Designing a minibinder against a Streptomyces IS6 family transposase

The target is an IS6 family transposase from Streptomyces, or possibly one domain of it. Its binding site consists of a strand near the end of the chain, a neighbouring helix and the loops around them.

Target sequence: MSRATDIDFVFAAALDAKDVFDRLSSGGIQCNIKGKLHFVIDEDELFDWKSTDWELRDAVIDRAASRGPQEIRFGFTGMLDSHHGGDFLLHLGWRRLSFMAEINRKRLHSAPSIGDISWYLEKIAPSLAPLGIQSIEARDA

Starting binder, 65 residues: DKEFNLFIRLKFDGASADDLSEALSMVKVVLDENSDDDNSRTVYTTKVGDIEFTITFSSSSPEKR

The binder's first strand pairs with target residues Q134 to D140 through backbone hydrogen bonds, while its first helix rests against the target helix that carries S118, L121 and A125. Every structure here, like the direction of every change in binding, comes from computation and has not been checked by experiment. Each round mutates the running best and is compared with it, and mutations carry forward only when they yield a new running best.

1. What does I8H+F12V+V27Y do to the starting design? Binder I8 rests on target I117 and pairs with the backbone of A138, F12 covers target I133 to I136, and V27 meets target S118. The variant comes out far behind in the prediction. No reliable binding arrangement emerges. A polar ring at position 8, lost surface at 12 or crowding at 27 could each be responsible.

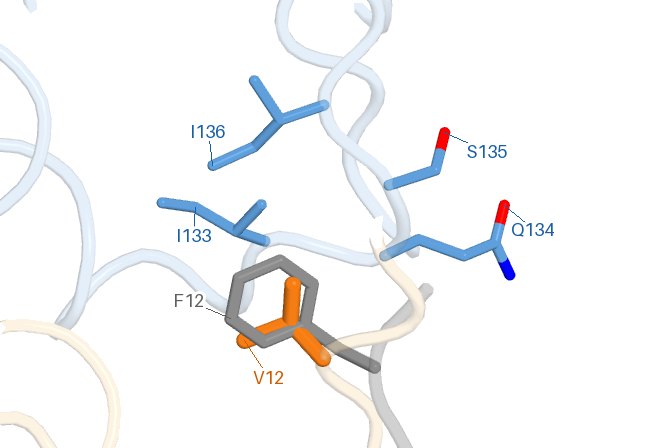
Binder F12V beside target I133, Q134, S135 and I136, with the old side chain gray, the new one orange and target residues blue. Dashes in these pictures mark polar contacts in a single prediction; some don't hold up in repeat predictions, and the text doesn't count them.

2. How does N5Y+L20D fare? Binder N5 only grazes target R3, D140 and A141, while L20 sits against target A125. The pair is predicted to be neutral, so the starting design stays. The binder docks differently, however, with Y5 brushing target L108 and S110 and D20 making no lasting contact. The tie therefore says little about whether aspartate suits the original location.

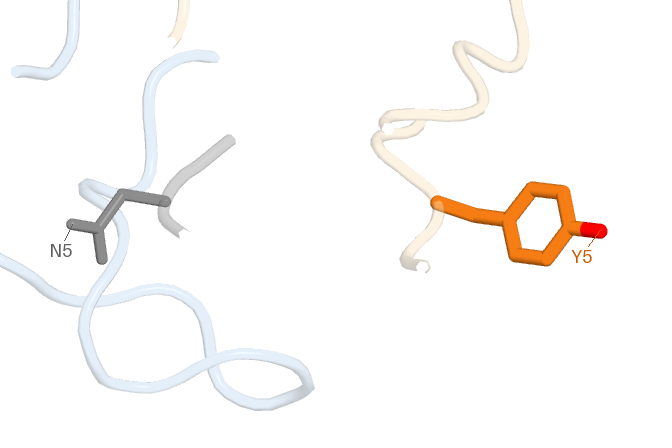
Binder N5Y, with the old binder laid onto the variant's pose and no target residue near enough to draw.

3. What happens with L20E alone, at the binder helix position that leans on target A125? Predicted binding is weaker. The variant cannot be placed with confidence. Alanine offers a small nonpolar surface and no partner for a charge, so glutamate is probably a poorer match than leucine.

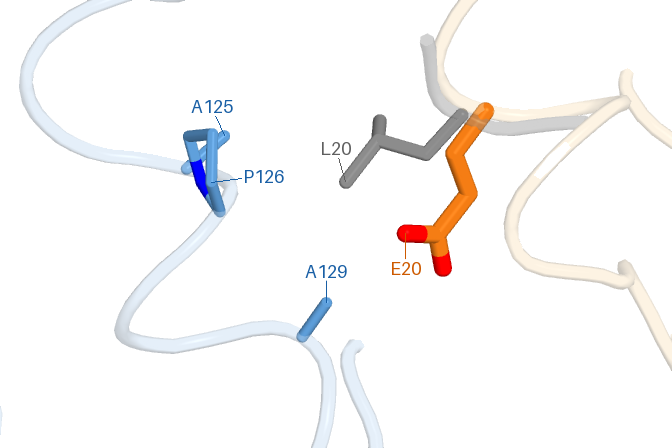
Binder L20E near target A125, P126 and A129.

4. Where does I8H+V27M land? Binder I8 lies against target I117 and hydrogen-bonds to A138, and V27 touches target S118. The variant is far inferior by the score, and its placement is uncertain. Sharing I8H with round 1 casts suspicion on a polar histidine beside the hydrophobic target I117, but both rounds also change V27, so neither isolates the cause.

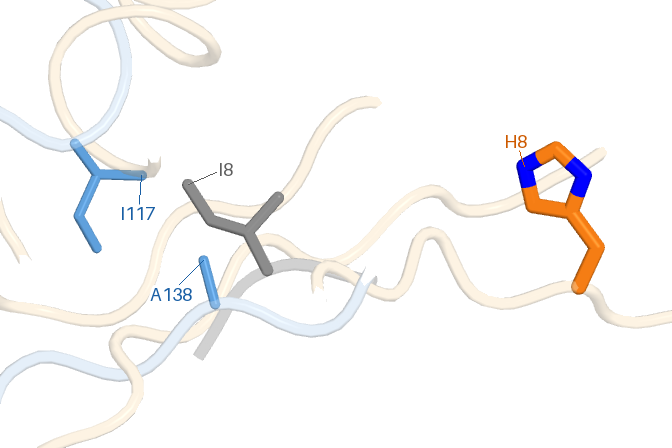
Binder I8H with target I117 and A138, the variant laid onto the earlier design's pose.

5. What is the effect of L10Y? Binder L10 meets target I136 through both side-chain packing and a backbone hydrogen bond. The mutation is predicted to be deleterious. There is no dependable model of the complex, but tyrosine's large ring and hydroxyl plausibly fit badly in a space that suits an aliphatic side chain.

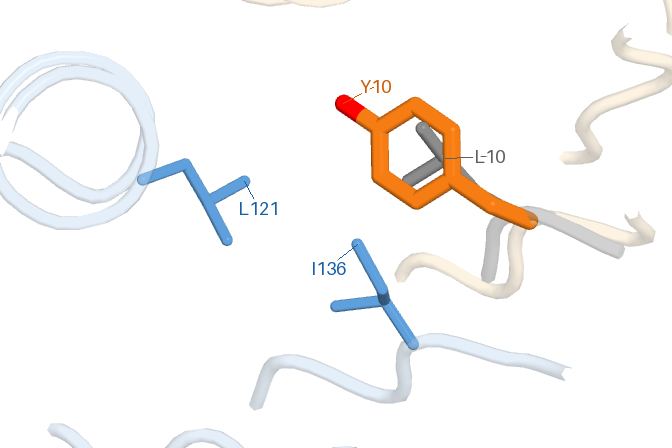
Binder L10Y beside target L121 and I136.

6. How does N5P+L10I+F12M compare? Binder N5 skims target R3, D140 and A141, L10 pairs with target I136, and F12 spans target I133 to I136. The variant comes out about level in the prediction and is not kept. P5 and I10 reproduce the old contacts. M12 retains the backbone bond to target Q134 but packs only against I133 and I136. These hydrophobic replacements appear to leave the strand pairing intact.

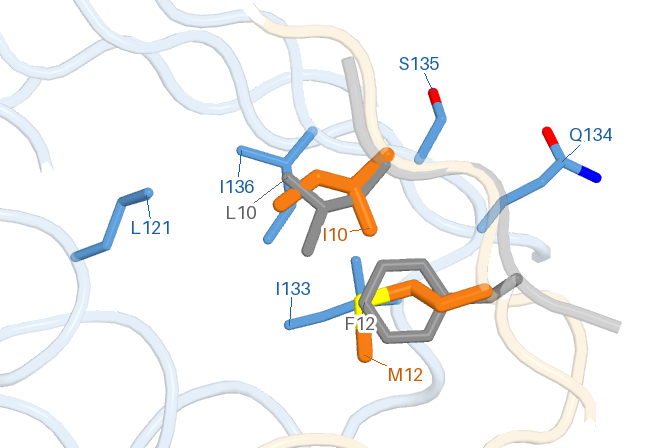
Binder F12M and L10I with target L121 and I133 to I136.

7. What follows from F4T+R9K? Binder F4 makes a backbone hydrogen bond to target R3, and R9 forms a salt bridge with target E137. The variant comes out ahead in the prediction and becomes the running best. Both interactions survive, T4 adds packing against target I114, and binder N5 settles onto target A141, although binder F7 loses its packing against E137. Threonine favors strands and may seat this end better, but its contribution cannot be separated from that of R9K.

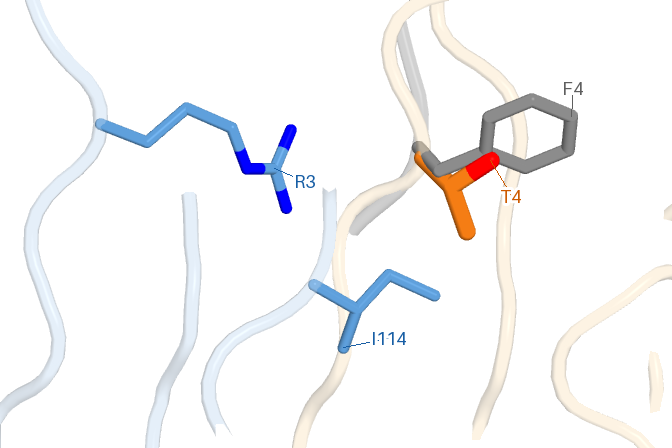
Binder F4T with target R3 and I114.

8. What does F7W+L24K+V27W bring? Binder F7 lies on target R139, L24 rests against target L121 and E122, and V27 now only brushes target S118. Predicted binding is much weaker, with no convincing docked structure. Lysine could in principle pair with target E122, but it also brings charge toward the nonpolar L121. That, or the bulk of either tryptophan, may spoil the fit.

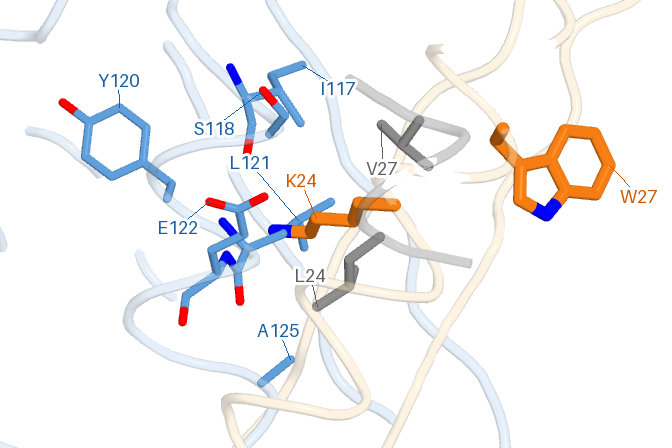
Binder V27W and L24K laid onto the earlier design's pose, with target I117, S118, Y120, L121, E122 and A125.

9. How does L6I turn out? Binder L6 contacts target I117 and pairs with the backbone of D140. The mutation is predicted to be beneficial and joins the running best. I6 keeps both contacts and also reaches target I114. Isoleucine branches next to the backbone and suits strands, so it may steady the pairing while fitting this hydrophobic patch more closely.

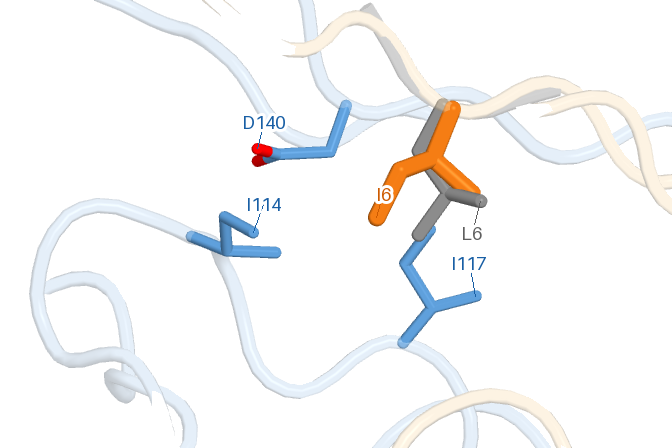
Binder L6I with target I114, I117 and D140.

10. What comes of L20Q+K28L, given that binder L20 touches target A125 and K28 touches target S118? The pair comes out far behind in the prediction. No trustworthy placement is found. As in rounds 2 and 3, a design with a polar residue at 20 fails to hold the original arrangement with confidence, though removing the lysine may also matter.

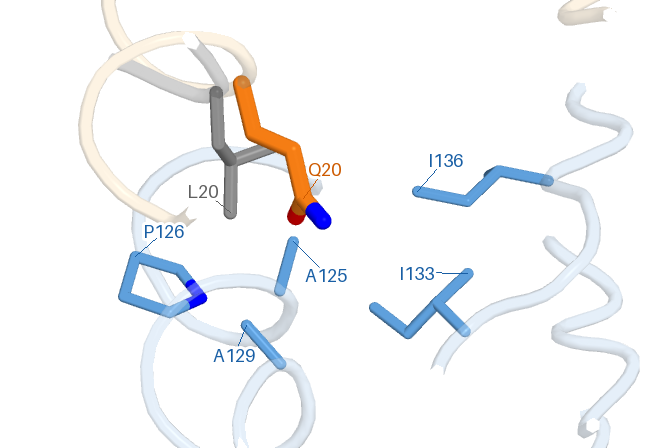
Binder L20Q laid onto the earlier design's pose, with target A125, P126, A129, I133 and I136.

11. How does S21A+S35V perform? Binder S21, in the helix, has no persistent target contact, while S35, in a loop, hydrogen-bonds to target S110. The variant is superior by the score and becomes the running best. V35 trades the hydrogen bond for packing against target L108 and A111, and A21 remains out of contact. Covering nonpolar surface may be worth more than the polar bond, although alanine could also help by stabilizing the helix.

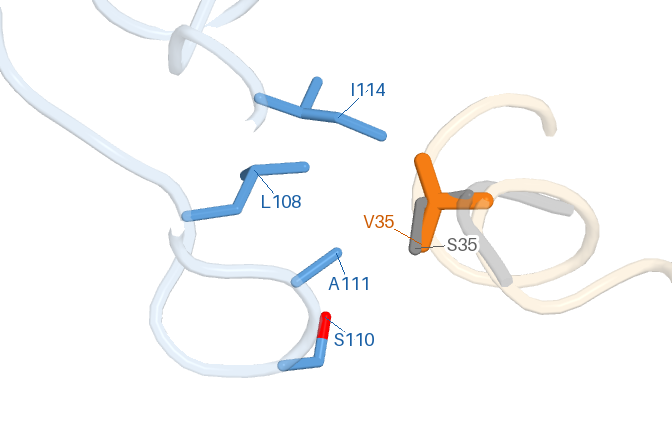
Binder S35V with target L108, S110, A111 and I114.

12. What results from L10N+F12W+L24H? Binder L10 pairs with target I136, F12 covers target I133 to I136, and L24 meets target L121 and E122. The combination is predicted to be strongly deleterious. The binder's position becomes uncertain. Two leucines turn polar while a neighbouring ring grows, which probably disrupts the hydrophobic face, though the blame cannot be apportioned.

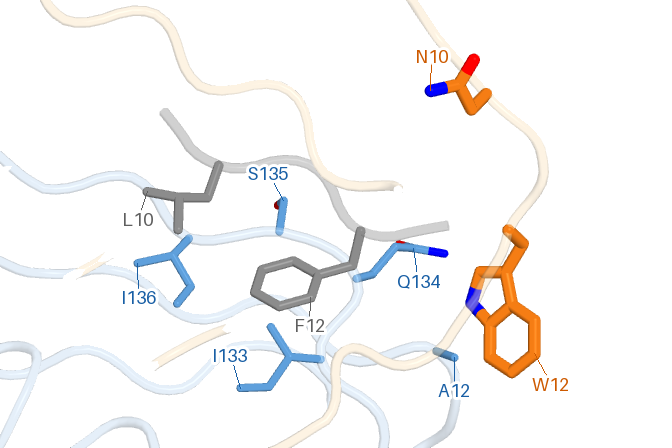
Binder F12W and L10N laid onto the earlier design's pose, with target A12 and I133 to I136.

13. Where does I8V+L24F+V35W stand? Binder I8 contacts target I117 and A138, L24 contacts target L121 and E122, and V35 contacts target L108 and A111. The variant is inferior by the score. V8 keeps the old contacts, F24 adds target A125 and I136, and W35 exchanges target L108 for I114. Binder L31 and D32 also gain contacts, with target I117 and S110 respectively. However, binder F12 stops packing against target Q134 and S135, and L20 leaves target A125. The larger rings may gain their contacts by displacing useful ones.

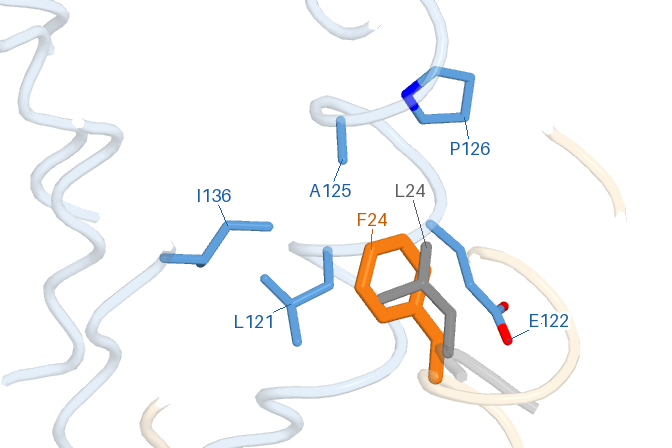
Binder L24F with target L121, E122, A125, P126 and I136.

14. What does L10R+L24R do? Binder L10 bonds to the backbone of target I136, and L24 lies against target L121 and E122. Predicted binding is far weaker, and no credible complex is modelled. Despite the acidic E122 nearby, two long, charged side chains are probably costly to bury beside target L121 and I136.

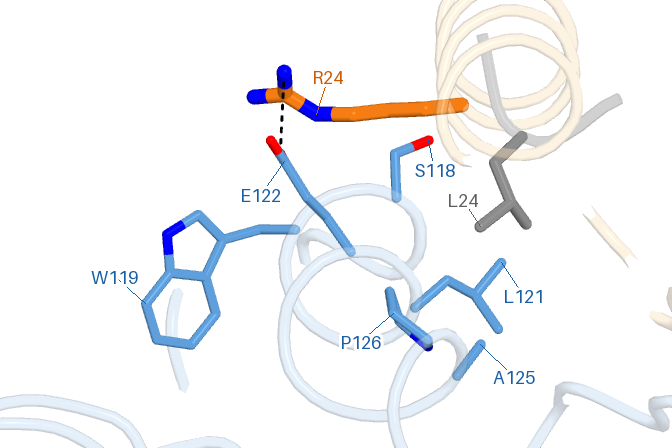
Binder L24R with target S118, W119, L121, E122, A125 and P126.

15. How does K28R fare, where the binder's lysine leans on target S118? It is predicted to be neutral and is not carried forward. R28 keeps the packing, hydrogen-bonds to S118 and forms salt bridges with target D116 and E122. These contacts do not explain the tie. The cost of stripping water from the charges and ordering a flexible side chain may offset them.

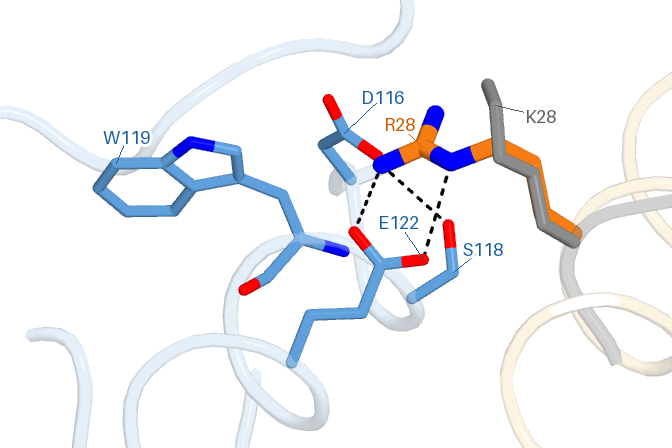
Binder K28R with target D116, S118, W119 and E122.

16. What happens with K11L+L31I+D36L? All three binder residues make only glancing contact: K11 with target Q134 and S135, L31 with I117 and S118, and D36 with S110 and A111. The variant comes out ahead in the prediction and is the new running best. The contacts stay faint, with I31 now near target L108 and S118, so they do not account for the gain. An effect on the binder's own conformation is possible, and no single mutation can be credited.

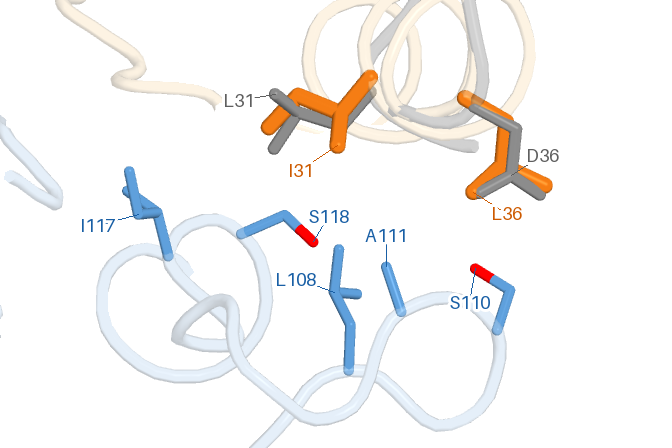
Binder L31I and D36L with target L108, S110, A111, I117 and S118.

17. How does N5D+K28R+D37S compare? Binder N5 hydrogen-bonds to target R3 and rests on A141, K28 meets target S118, and D37 has no stable contact. The variant is about equal by the score, leaving the running best unchanged. D5 forms a salt bridge with target R3 while staying on A141, R28 again bridges to target D116 and E122, and S37 remains unengaged. As in round 15, the new charge pairs may only repay the cost of displacing water.

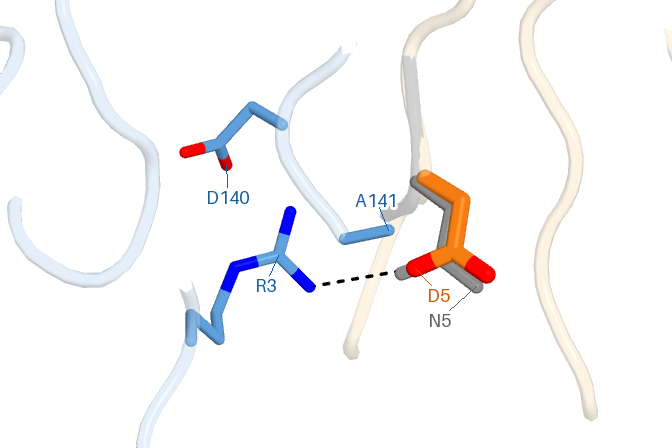
Binder N5D with target R3, D140 and A141.

18. What is the effect of N5Q+I8S+K28Y? Binder N5 engages target R3 and A141, I8 sits on target I117 and A138, and K28 touches target S118. The variant comes out far behind in the prediction. The binder shifts to another arrangement, in which Q5 and S8 have no lasting contact and Y28 lies against target L108. Losing the hydrophobic bulk at position 8 is a plausible cause, consistent with the other variants there, though it is not tested alone.

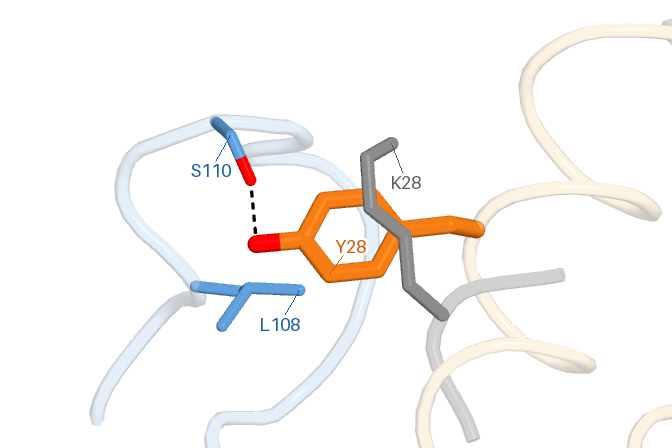
Binder K28Y with target L108 and S110, the old binder laid onto the variant's pose.

The best design overall is the one from round 16, which carries F4T+L6I+R9K+K11L+S21A+L31I+S35V+D36L. It is far superior to the start by the score, and its interface is modelled with confidence.

Final binder sequence: DKETNIFIKLLFDGASADDLAEALSMVKVVIDENVLDDNSRTVYTTKVGDIEFTITFSSSSPEKR

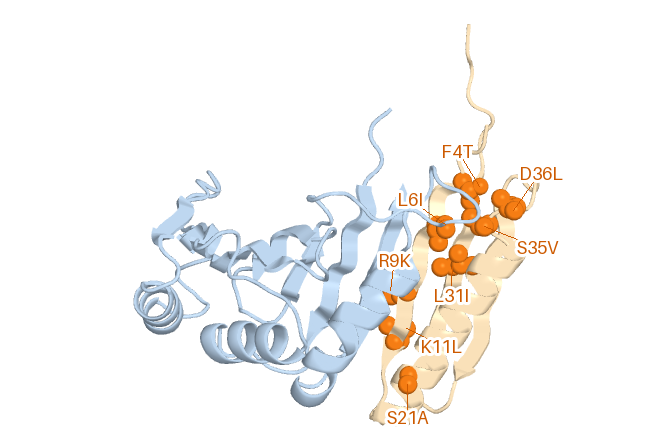
The whole final complex, with the target pale blue, the binder pale orange and the side chains that differ from the start as orange spheres.

The predictions favor a binder strand whose positions 6, 8, 10 and 12 pair with the backbone of target D140, A138, I136 and Q134 and carry hydrophobic side chains. Isoleucine suits 6 and 8, beside target I117. Leucine suits 10 and phenylalanine 12, with isoleucine and methionine tolerated there together. Threonine at 4 and lysine at 9 are favored as a pair, preserving the bond to target R3 and the salt bridge to E137.

Beyond the strand, the predictions favor leucines at binder 20 and 24 against target A125 and L121, and either lysine or arginine at 28 beside S118. Valine at 35, introduced with alanine at 21, covers target L108, A111 and I114. Leucines at 11 and 36 with isoleucine at 31 are favored as a group, for reasons the contacts leave open.

The predictions argue against polar or charged residues at binder 8, 10, 20 and 24, and against large rings at 10, 24 and 27, although most of that evidence comes from combined mutations. Extra salt bridges from positions 5 and 28 bring no predicted gain. What this target appears to want most is intact strand pairing, backed by hydrophobic side chains of fitting size.